# Nanobody variants against a DsrE/DsrF family protein

The target is an intracellular sulfur oxidation DsrE/DsrF family protein from Burkholderiales.

Target sequence: MSDQAVLKVVLHAPTADALQRARSNAGNLLREEPGAHVKIVLNAQAAIAALDEPQEALDAITWLCPNTLNRANRQNRAPLQVLAHGAILELARLQQDGWAYIRT

Starting nanobody, numbered sequentially along the chain: EVQLVESGGGLVQPGGSLTLSCAASGFTSFGYWMAWYRQAPGKKRELVAGIIGSGTAAMMDSVKGRFTISRDNAKNSVYLQMNSLRAEDTAVYYCAAIDLANLKVKYWGQGTLVTVSS

Folding the sequences together gives this model.
């Protein structure tokens, strides 16, 4: 007999439009499954868009690619998080750990 | 009736510590992004820290390393541990519940005053 497993979802956005969809999808997902583990992972233009357009509620679960920050010469701001490694490696490792990957 | 009730505010000297508590009633707080805001005299209300149902927490840069947010889902409560307090931390502190569907604050507490003064 299985209990409902804890849902783990990583939403990946590489563009500013995808960031907006990731934010909407994260909010809806957490409303429907409040115990879910949700991460938003941003690289490329989405990381820059998040720096320029705060979303206080979701920035706490949003991680930026450090390689993107370095190439753009941008500093992070709280409550946005910065990944320990590049976004592609982190996304691959999350999937190995059972996180459902959704590109928005 | 929905309520967020803050407690634990008071007068404290610089370098001191306080723990703020926020007790939620009339709704289950784990389904919300729970946050502490503060408003100093003459300033706009600002985010201090937030925590989601899974326990992921974030702290604003001005308080990082000094404040910690936590939650106790069994008590339907959220806490803000404030260490190494400074005069600029003087403010009314508000507990808030942010609706994840529209990303806006749905419920505010009445606030608890923290005064940091020698």
């Amino acid at each position: 007999m299985s209990d409902q497993a804890v849902l783990k979802v990583v939403l990946h956005a590489p563009t500013a439009d995808a960031l907006q969809r990731a934010r909407s999808n994260a909010g809806n997902l957490l409303r429907e499954e409040p115990g879910a583990h949700v991460k938003i992972v941003l690289n490329a233009q989405a990381a820059i868009a998040a720096l320029d357009e705060p979303q206080e509620a979701l920035d706490a679960i949003t991680w930026l690619c450090p390689n993107t920050l370095n190439r753009a010469n941008r500093q992070n701001r709280a409550p946005l998080q910065v990944l320990a490694h590049g976004a592609i490696l982190e996304l691959a490792r999350l999937q190995q750990d059972g996180w459902a990957y959704i590109r928005t | 009736e929905v309520q967020l009730v803050e407690s634990g505010g008071g007068l404290v000297q610089p370098g001191g510590s306080l723990t703020l508590s926020c007790a939620a009633s009339g709704f289950t707080s784990f389904g919300y992004w729970m946050a502490w805001y503060r408003q100093a005299p003459g300033k706009k209300r600002e985010l201090v820290a937030g925590i989601i149902g899974s326990g992921t927490a974030a702290m604003m840069d001005s308080v990082k390393g000094r404040f910690t947010i936590s939650r106790d889902n069994a008590k339907n409560s959220v806490y803000l541990q404030m260490n190494s307090l400074r005069a600029e931390d003087t403010a009314v502190y508000y507990c808030a519940a942010i609706d994840l569907a529209n990303l806006k604050v749905k419920y505010w507490g009445q606030g608890t005053l923290v005064t940091v003064s020698s």

All structures, and all gains and losses in binding, are computed rather than measured.

## Trial 1: L100→I

Carrying L100→I, the binder is predicted to attach less firmly than the starting design, which remains the reference. In CDR3, L100 rests against target helix residues G27 and L30, whereas the variant cannot be placed reliably on the target. Isoleucine is equally large but branches closer to the backbone, which suggests that shape matters here as well as hydrophobicity.

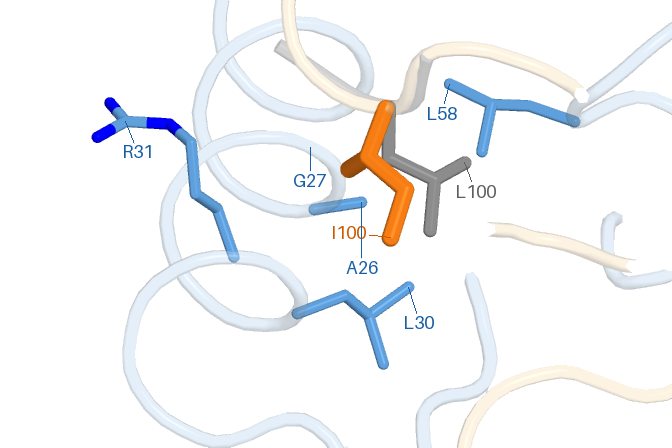
L100→I near target G27, L30, R31 and L58, with the old side chain in gray, the new one in orange and target residues in blue. Only one of the repeated predictions is pictured each time, with dashes for its possible hydrogen bonds; only those that persist from model to model count as bonds in the text.

## Trial 2: G53→R

G53→R is likely a setback for predicted binding and is not kept. G53, in CDR2, only grazes target loop residue P34. The arginine variant has no dependable binding mode, so its contacts are unknown. The position may need glycine's small size or backbone freedom.

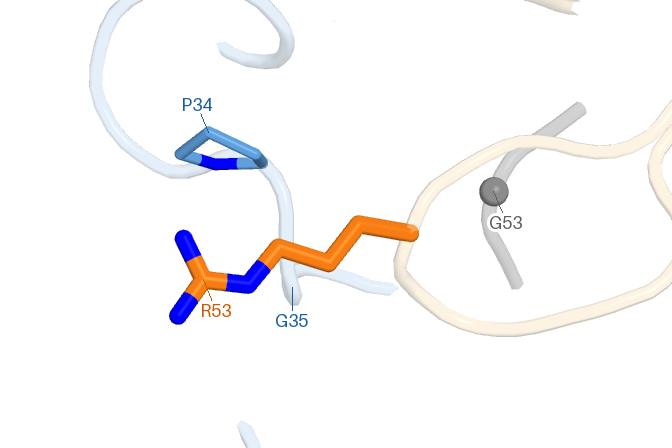
G53→R beside target P34 and G35.

## Trial 3: I52→A/L103→I

I52→A/L103→I probably leaves the modelled binder holding the target less tightly, and both substitutions are dropped. In the reference, CDR2 residue I52 lightly contacts target I61, and CDR3 residue L103 lies against target Q55 and L58. The variant's placement is uncertain, and this trial cannot assign the loss to either substitution.

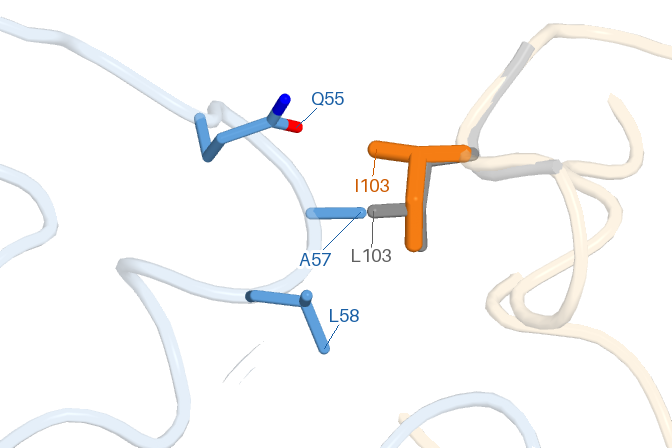
L103→I with target Q55, A57 and L58.

## Trial 4: A101→Q

With A101→Q, the binder is expected to attach about as firmly as the reference, which stays unchanged. A101, in CDR3, skims target G27 and R31. Glutamine retains only the faint R31 contact, and binder L100 loses its contact with target G27. Position 101 seems peripheral enough to accommodate a longer, polar side chain without profiting from it.

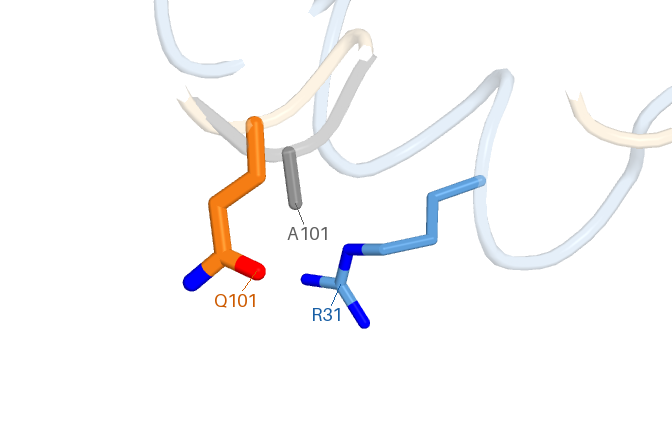
A101→Q next to target R31.

## Trial 5: W33→R

W33→R is a predicted setback and is discarded. The CDR1 tryptophan lies against target helix residues E56 and A57 and forms a hydrogen bond to the latter's backbone. With arginine, no reliable complex emerges. Although the acidic target E56 is nearby, a flexible, positively charged side chain appears to be a poor replacement for an aromatic ring.

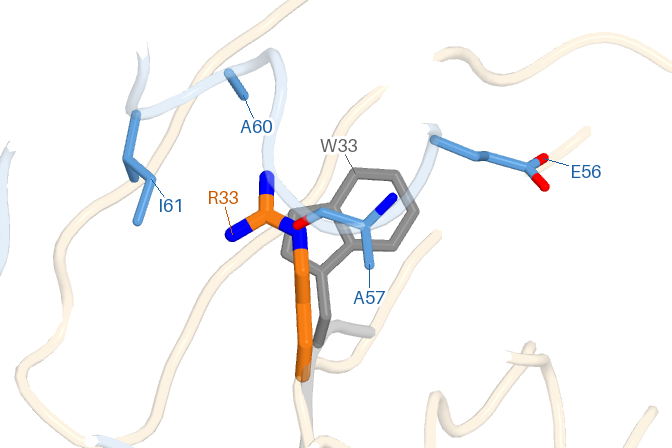
W33→R with target E56, A57, A60 and I61.

## Trial 6: W33→F/I98→F

Probably, W33→F/I98→F leaves the modelled binder gripping the target more tightly, and this variant becomes the reference. F33 gives up the tryptophan's hydrogen bond and its contact with target E56, and sits against target A57 and A60. In CDR3, F98 presses on target A57, which I98 hardly reaches.

Elsewhere, binder Y37 adds close contact with target E56, and binder L100 exchanges target G27 for A57 and L58. A better fit around this helix may outweigh the lost hydrogen bond, but neither substitution can be credited alone.

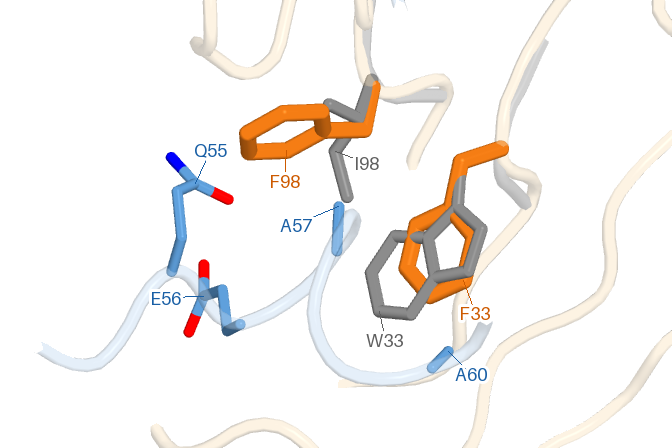
W33→F/I98→F with target Q55, E56, A57 and A60.

## Trial 7: G53→E

Carrying G53→E, the binder is predicted to attach far less firmly, so glycine stays. Glutamate makes fuller contact with target P34, but binder F30 loses target G35 and binder I52 loses target I61. Since arginine also fares poorly here, the likelier cause is added bulk or reduced loop flexibility, whatever the sign of the charge.

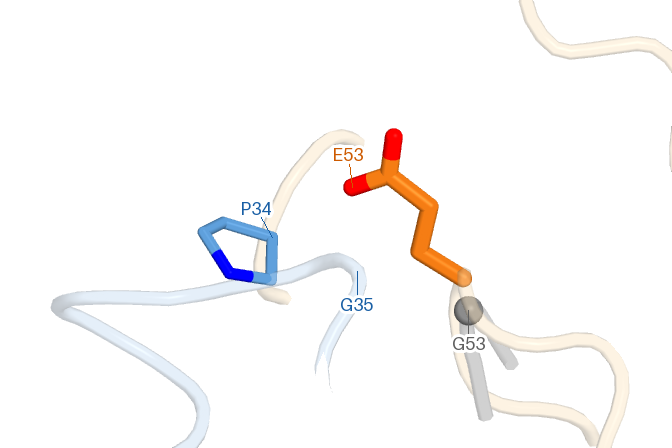
G53→E beside target P34 and G35.

## Trial 8: F30→R

F30→R is likely a wash for predicted binding, and the reference keeps F30. This CDR1 ring lies against target loop residues P34 and G35, which arginine merely brushes. Loosening the contact has little effect, suggesting that it contributes little to the interface.

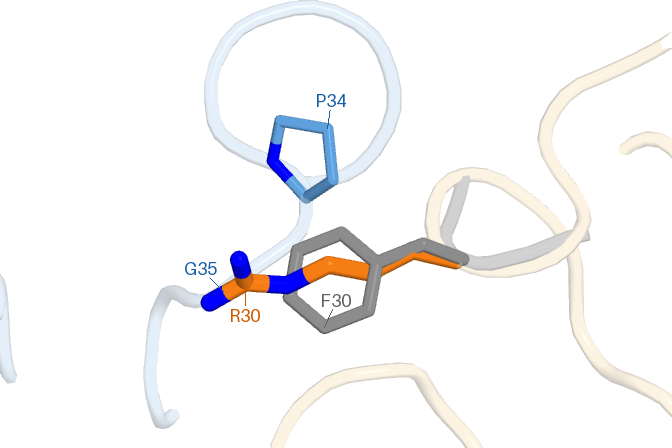
F30→R beside target P34 and G35.

## Trial 9: L100→F

L100→F is expected to leave the binder holding the target more tightly, and it is carried into the reference. Leucine contacts target L30, A57 and L58; phenylalanine keeps L30 and L58 and reaches G27 in place of A57. The larger, flat side chain may better fill the space between these helical segments.

The gain comes even though binder I52, A101 and L103 lose contact with target L30, R31 and L58, respectively.

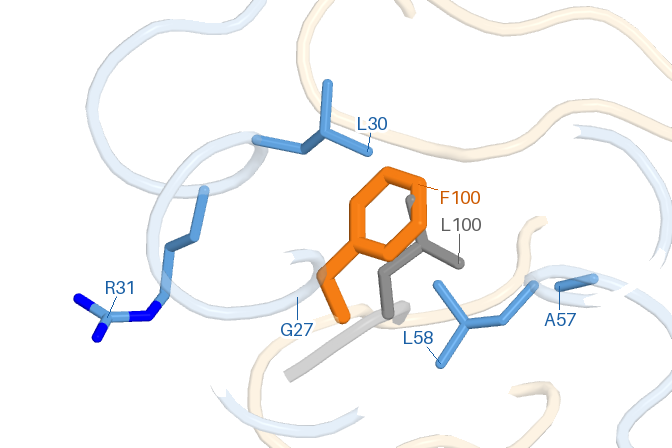
L100→F among target G27, L30, R31, A57 and L58.

## Trial 10: F98→T

With F98→T, the binder is predicted to attach more firmly, and the variant becomes the reference. Threonine only grazes target A57, on which the phenylalanine rests, while binder L103 regains its contact with target L58.

One reading is that, with a ring now at binder position 100, a smaller residue at 98 lets CDR3 settle more comfortably. The result also shows that a substitution adopted as half of a favorable pair need not be the best choice at its position.

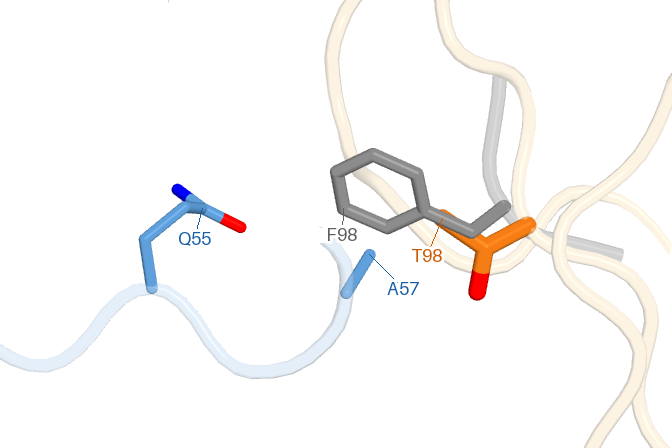
F98→T near target Q55 and A57.

## Trial 11: T56→F

T56→F is computed to be a setback and is not adopted. T56, in CDR2, contacts target I61. Phenylalanine preserves that contact and extends to target strand residue W63, so the contacts do not explain the loss. The site may simply suit a small or polar side chain.

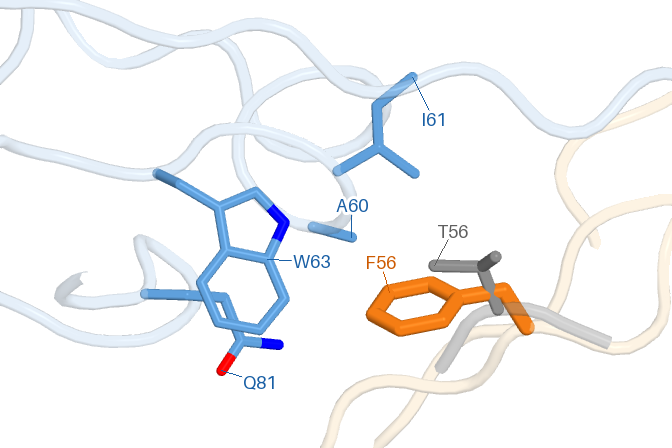
T56→F with target A60, I61, W63 and Q81.

## Trial 12: F30→W

F30→W probably leaves the modelled binder holding the target about as tightly, and the reference is unchanged. Tryptophan covers target P34 and G35 just as phenylalanine does. Together with the arginine result, this points to a tolerant position where a larger ring adds no evident benefit.

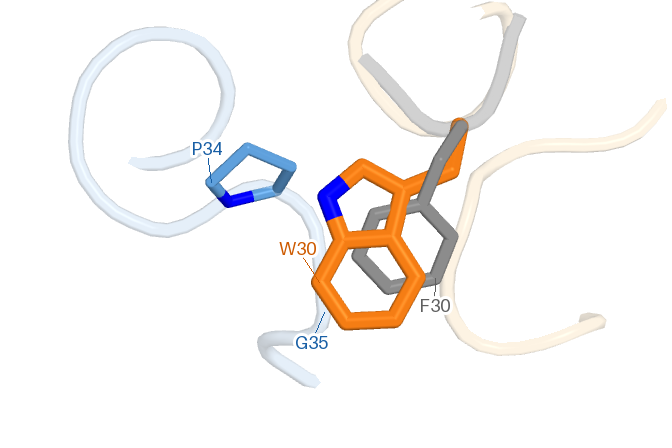
F30→W beside target P34 and G35.

## Trial 13: L103→I

Carrying L103→I alone, the binder is expected to attach less firmly, so leucine is retained. Both isomers contact target Q55 and L58, but in the variant, binder framework residue M60 loses target P79. Moving the branch point may shift how the whole nanobody sits. This substitution could therefore have contributed to the loss in trial 3, although the reference there is different.

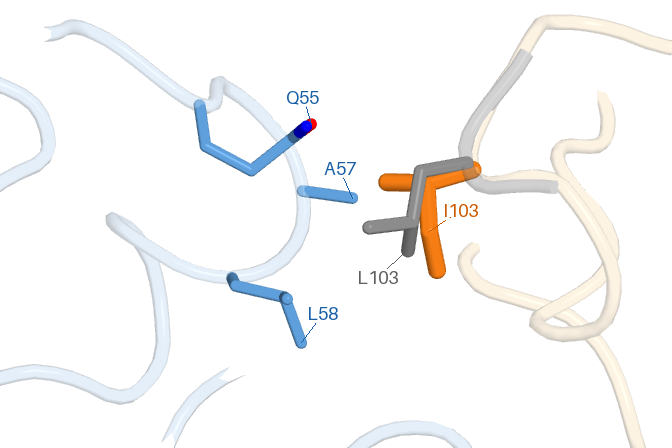
L103→I with target Q55, A57 and L58.

## Trial 14: F33→L/S54→R

F33→L/S54→R is likely a large setback for predicted binding, and neither substitution is kept. L33 holds on to target A57 but loses A60. In CDR2, S54 rests against target strand residue H37, whereas R54 finds no stable partner.

The hydrogen bond from binder Y37 to target E56 also disappears, as do the contacts of binder T56 with target I61 and binder M60 with target A78. Binder L103 gains target A57, evidently without compensating. Either substitution, or both, could drive this broad disruption.

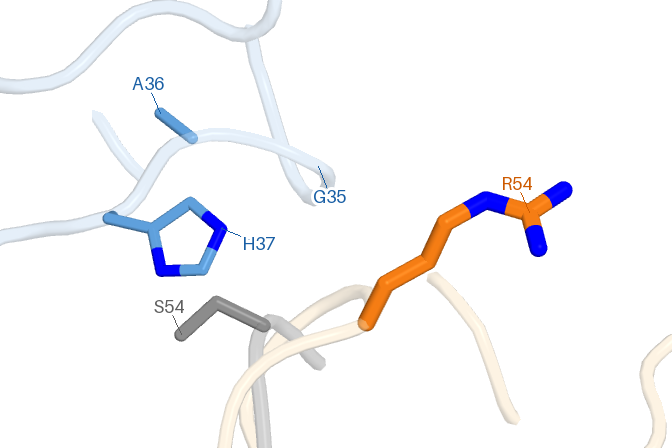
S54→R near target G35, A36 and H37.

## Trial 15: I52→E

I52→E is predicted to leave the binder holding the target far less tightly, and isoleucine stays. Glutamate still contacts target I61, and binder A58 even gains target P79, so the contacts alone do not account for the drop. A plausible cause is the cost of stripping water from a charged carboxylate beside a hydrophobic side chain.

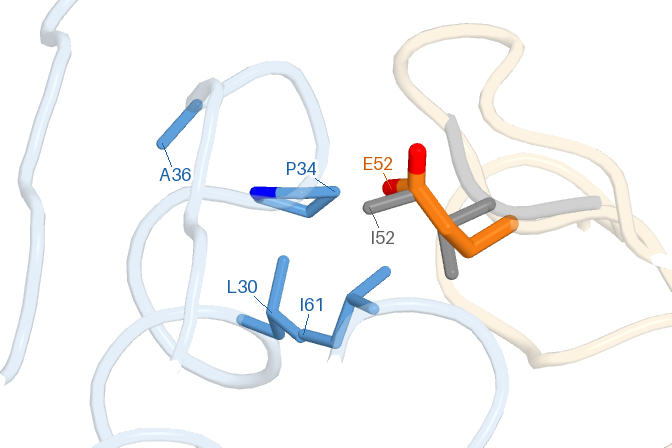
I52→E among target L30, P34, A36 and I61.

## Trial 16: F30→W/S54→L

With F30→W/S54→L, the binder is expected to attach far less firmly, and the pair is rejected. W30 contacts target P34 but no longer G35, and L54 loses serine's contact with target H37 without forming a lasting replacement. Binder F33 shifts from target A60 to E56, and binder M60 parts from target A78 and P79.

Because F30→W alone is roughly neutral against the same reference, S54→L is the likelier cause, though a combined effect is possible. Both variants with a larger residue at 54 fare badly, suggesting that room there is limited.

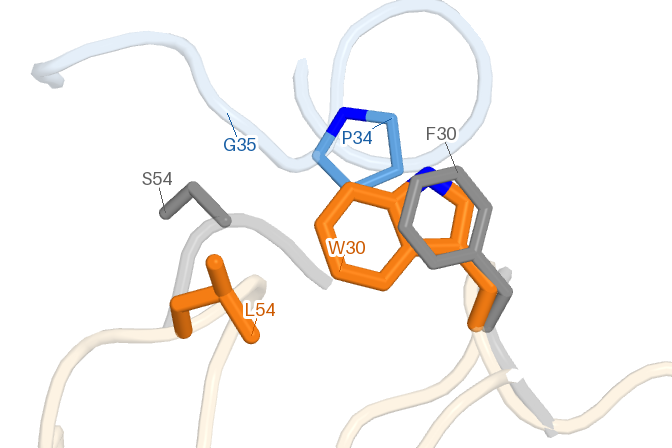
F30→W/S54→L near target P34 and G35, with the old binder laid onto the new pose.

## Trial 17: I52→F

I52→F is predicted to be a wash and is not carried forward. Phenylalanine keeps target I61 and adds L30. A hydrogen bond forms between the backbones of binder S54 and target P34, and the backbone of binder L103 bonds to target Q55.

In exchange, binder F33, L47 and T56 lose target A60, P79 and I61, respectively. The gains and losses appear to cancel, and position 52 seems to accept hydrophobic bulk much more readily than a negative charge.

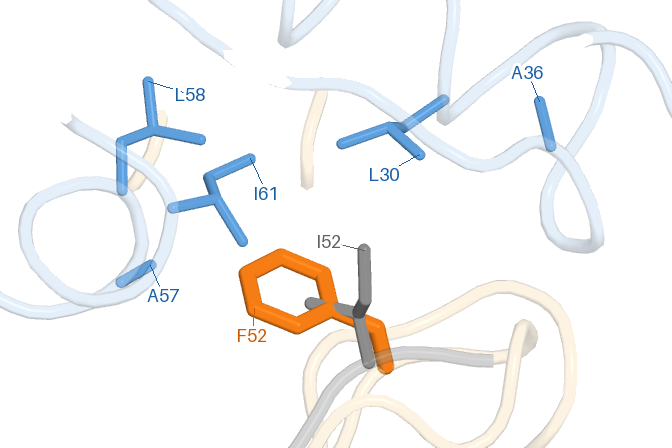
I52→F among target L30, A36, A57, L58 and I61.

## Final design: W33→F/I98→T/L100→F

The best design is the reference established in trial 10. Its modelled interface is well defined, and it is predicted to bind far better than the starting design.

Final sequence: EVQLVESGGGLVQPGGSLTLSCAASGFTSFGYFMAWYRQAPGKKRELVAGIIGSGTAAMMDSVKGRFTISRDNAKNSVYLQMNSLRAEDTAVYYCAATDFANLKVKYWGQGTLVTVSS

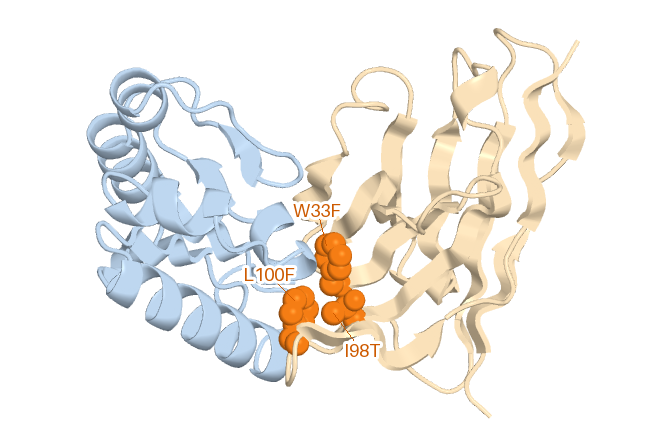
The whole final complex, with the target in pale blue, the binder in pale orange and the side chains that differ from the start as orange spheres.

## What the target wants from a binder

The predictions favor closely fitted hydrophobic side chains against the target's helices. Phenylalanine at binder position 100 bridges target G27, L30 and L58, while leucine at 103 covers target Q55 and L58. Phenylalanine at 33 lies over target A57 and A60, though its benefit is never isolated. At 52, either isoleucine or phenylalanine suits target I61.

Around this core, the predictions favor small binder residues: G53, S54, T56 and, alongside F100, T98. Binder positions 30 and 101 tolerate the replacements tried. The binder also uses Y37 to hydrogen-bond to target E56, L47 to contact target E56 and P79, M60 to cover target A78 and P79, and its own A57 backbone to bond to target Q81; none of these positions is varied.

In the binder, the predictions disfavor arginine at 33, glutamate at 52, long charged residues at 53, a phenyl ring at 56 and, probably, bulk at 54. They also disfavor isoleucine in place of leucine at 100 or 103. Overall, they favor side chains that preserve the fit of their neighbors over those that merely reach more of the target.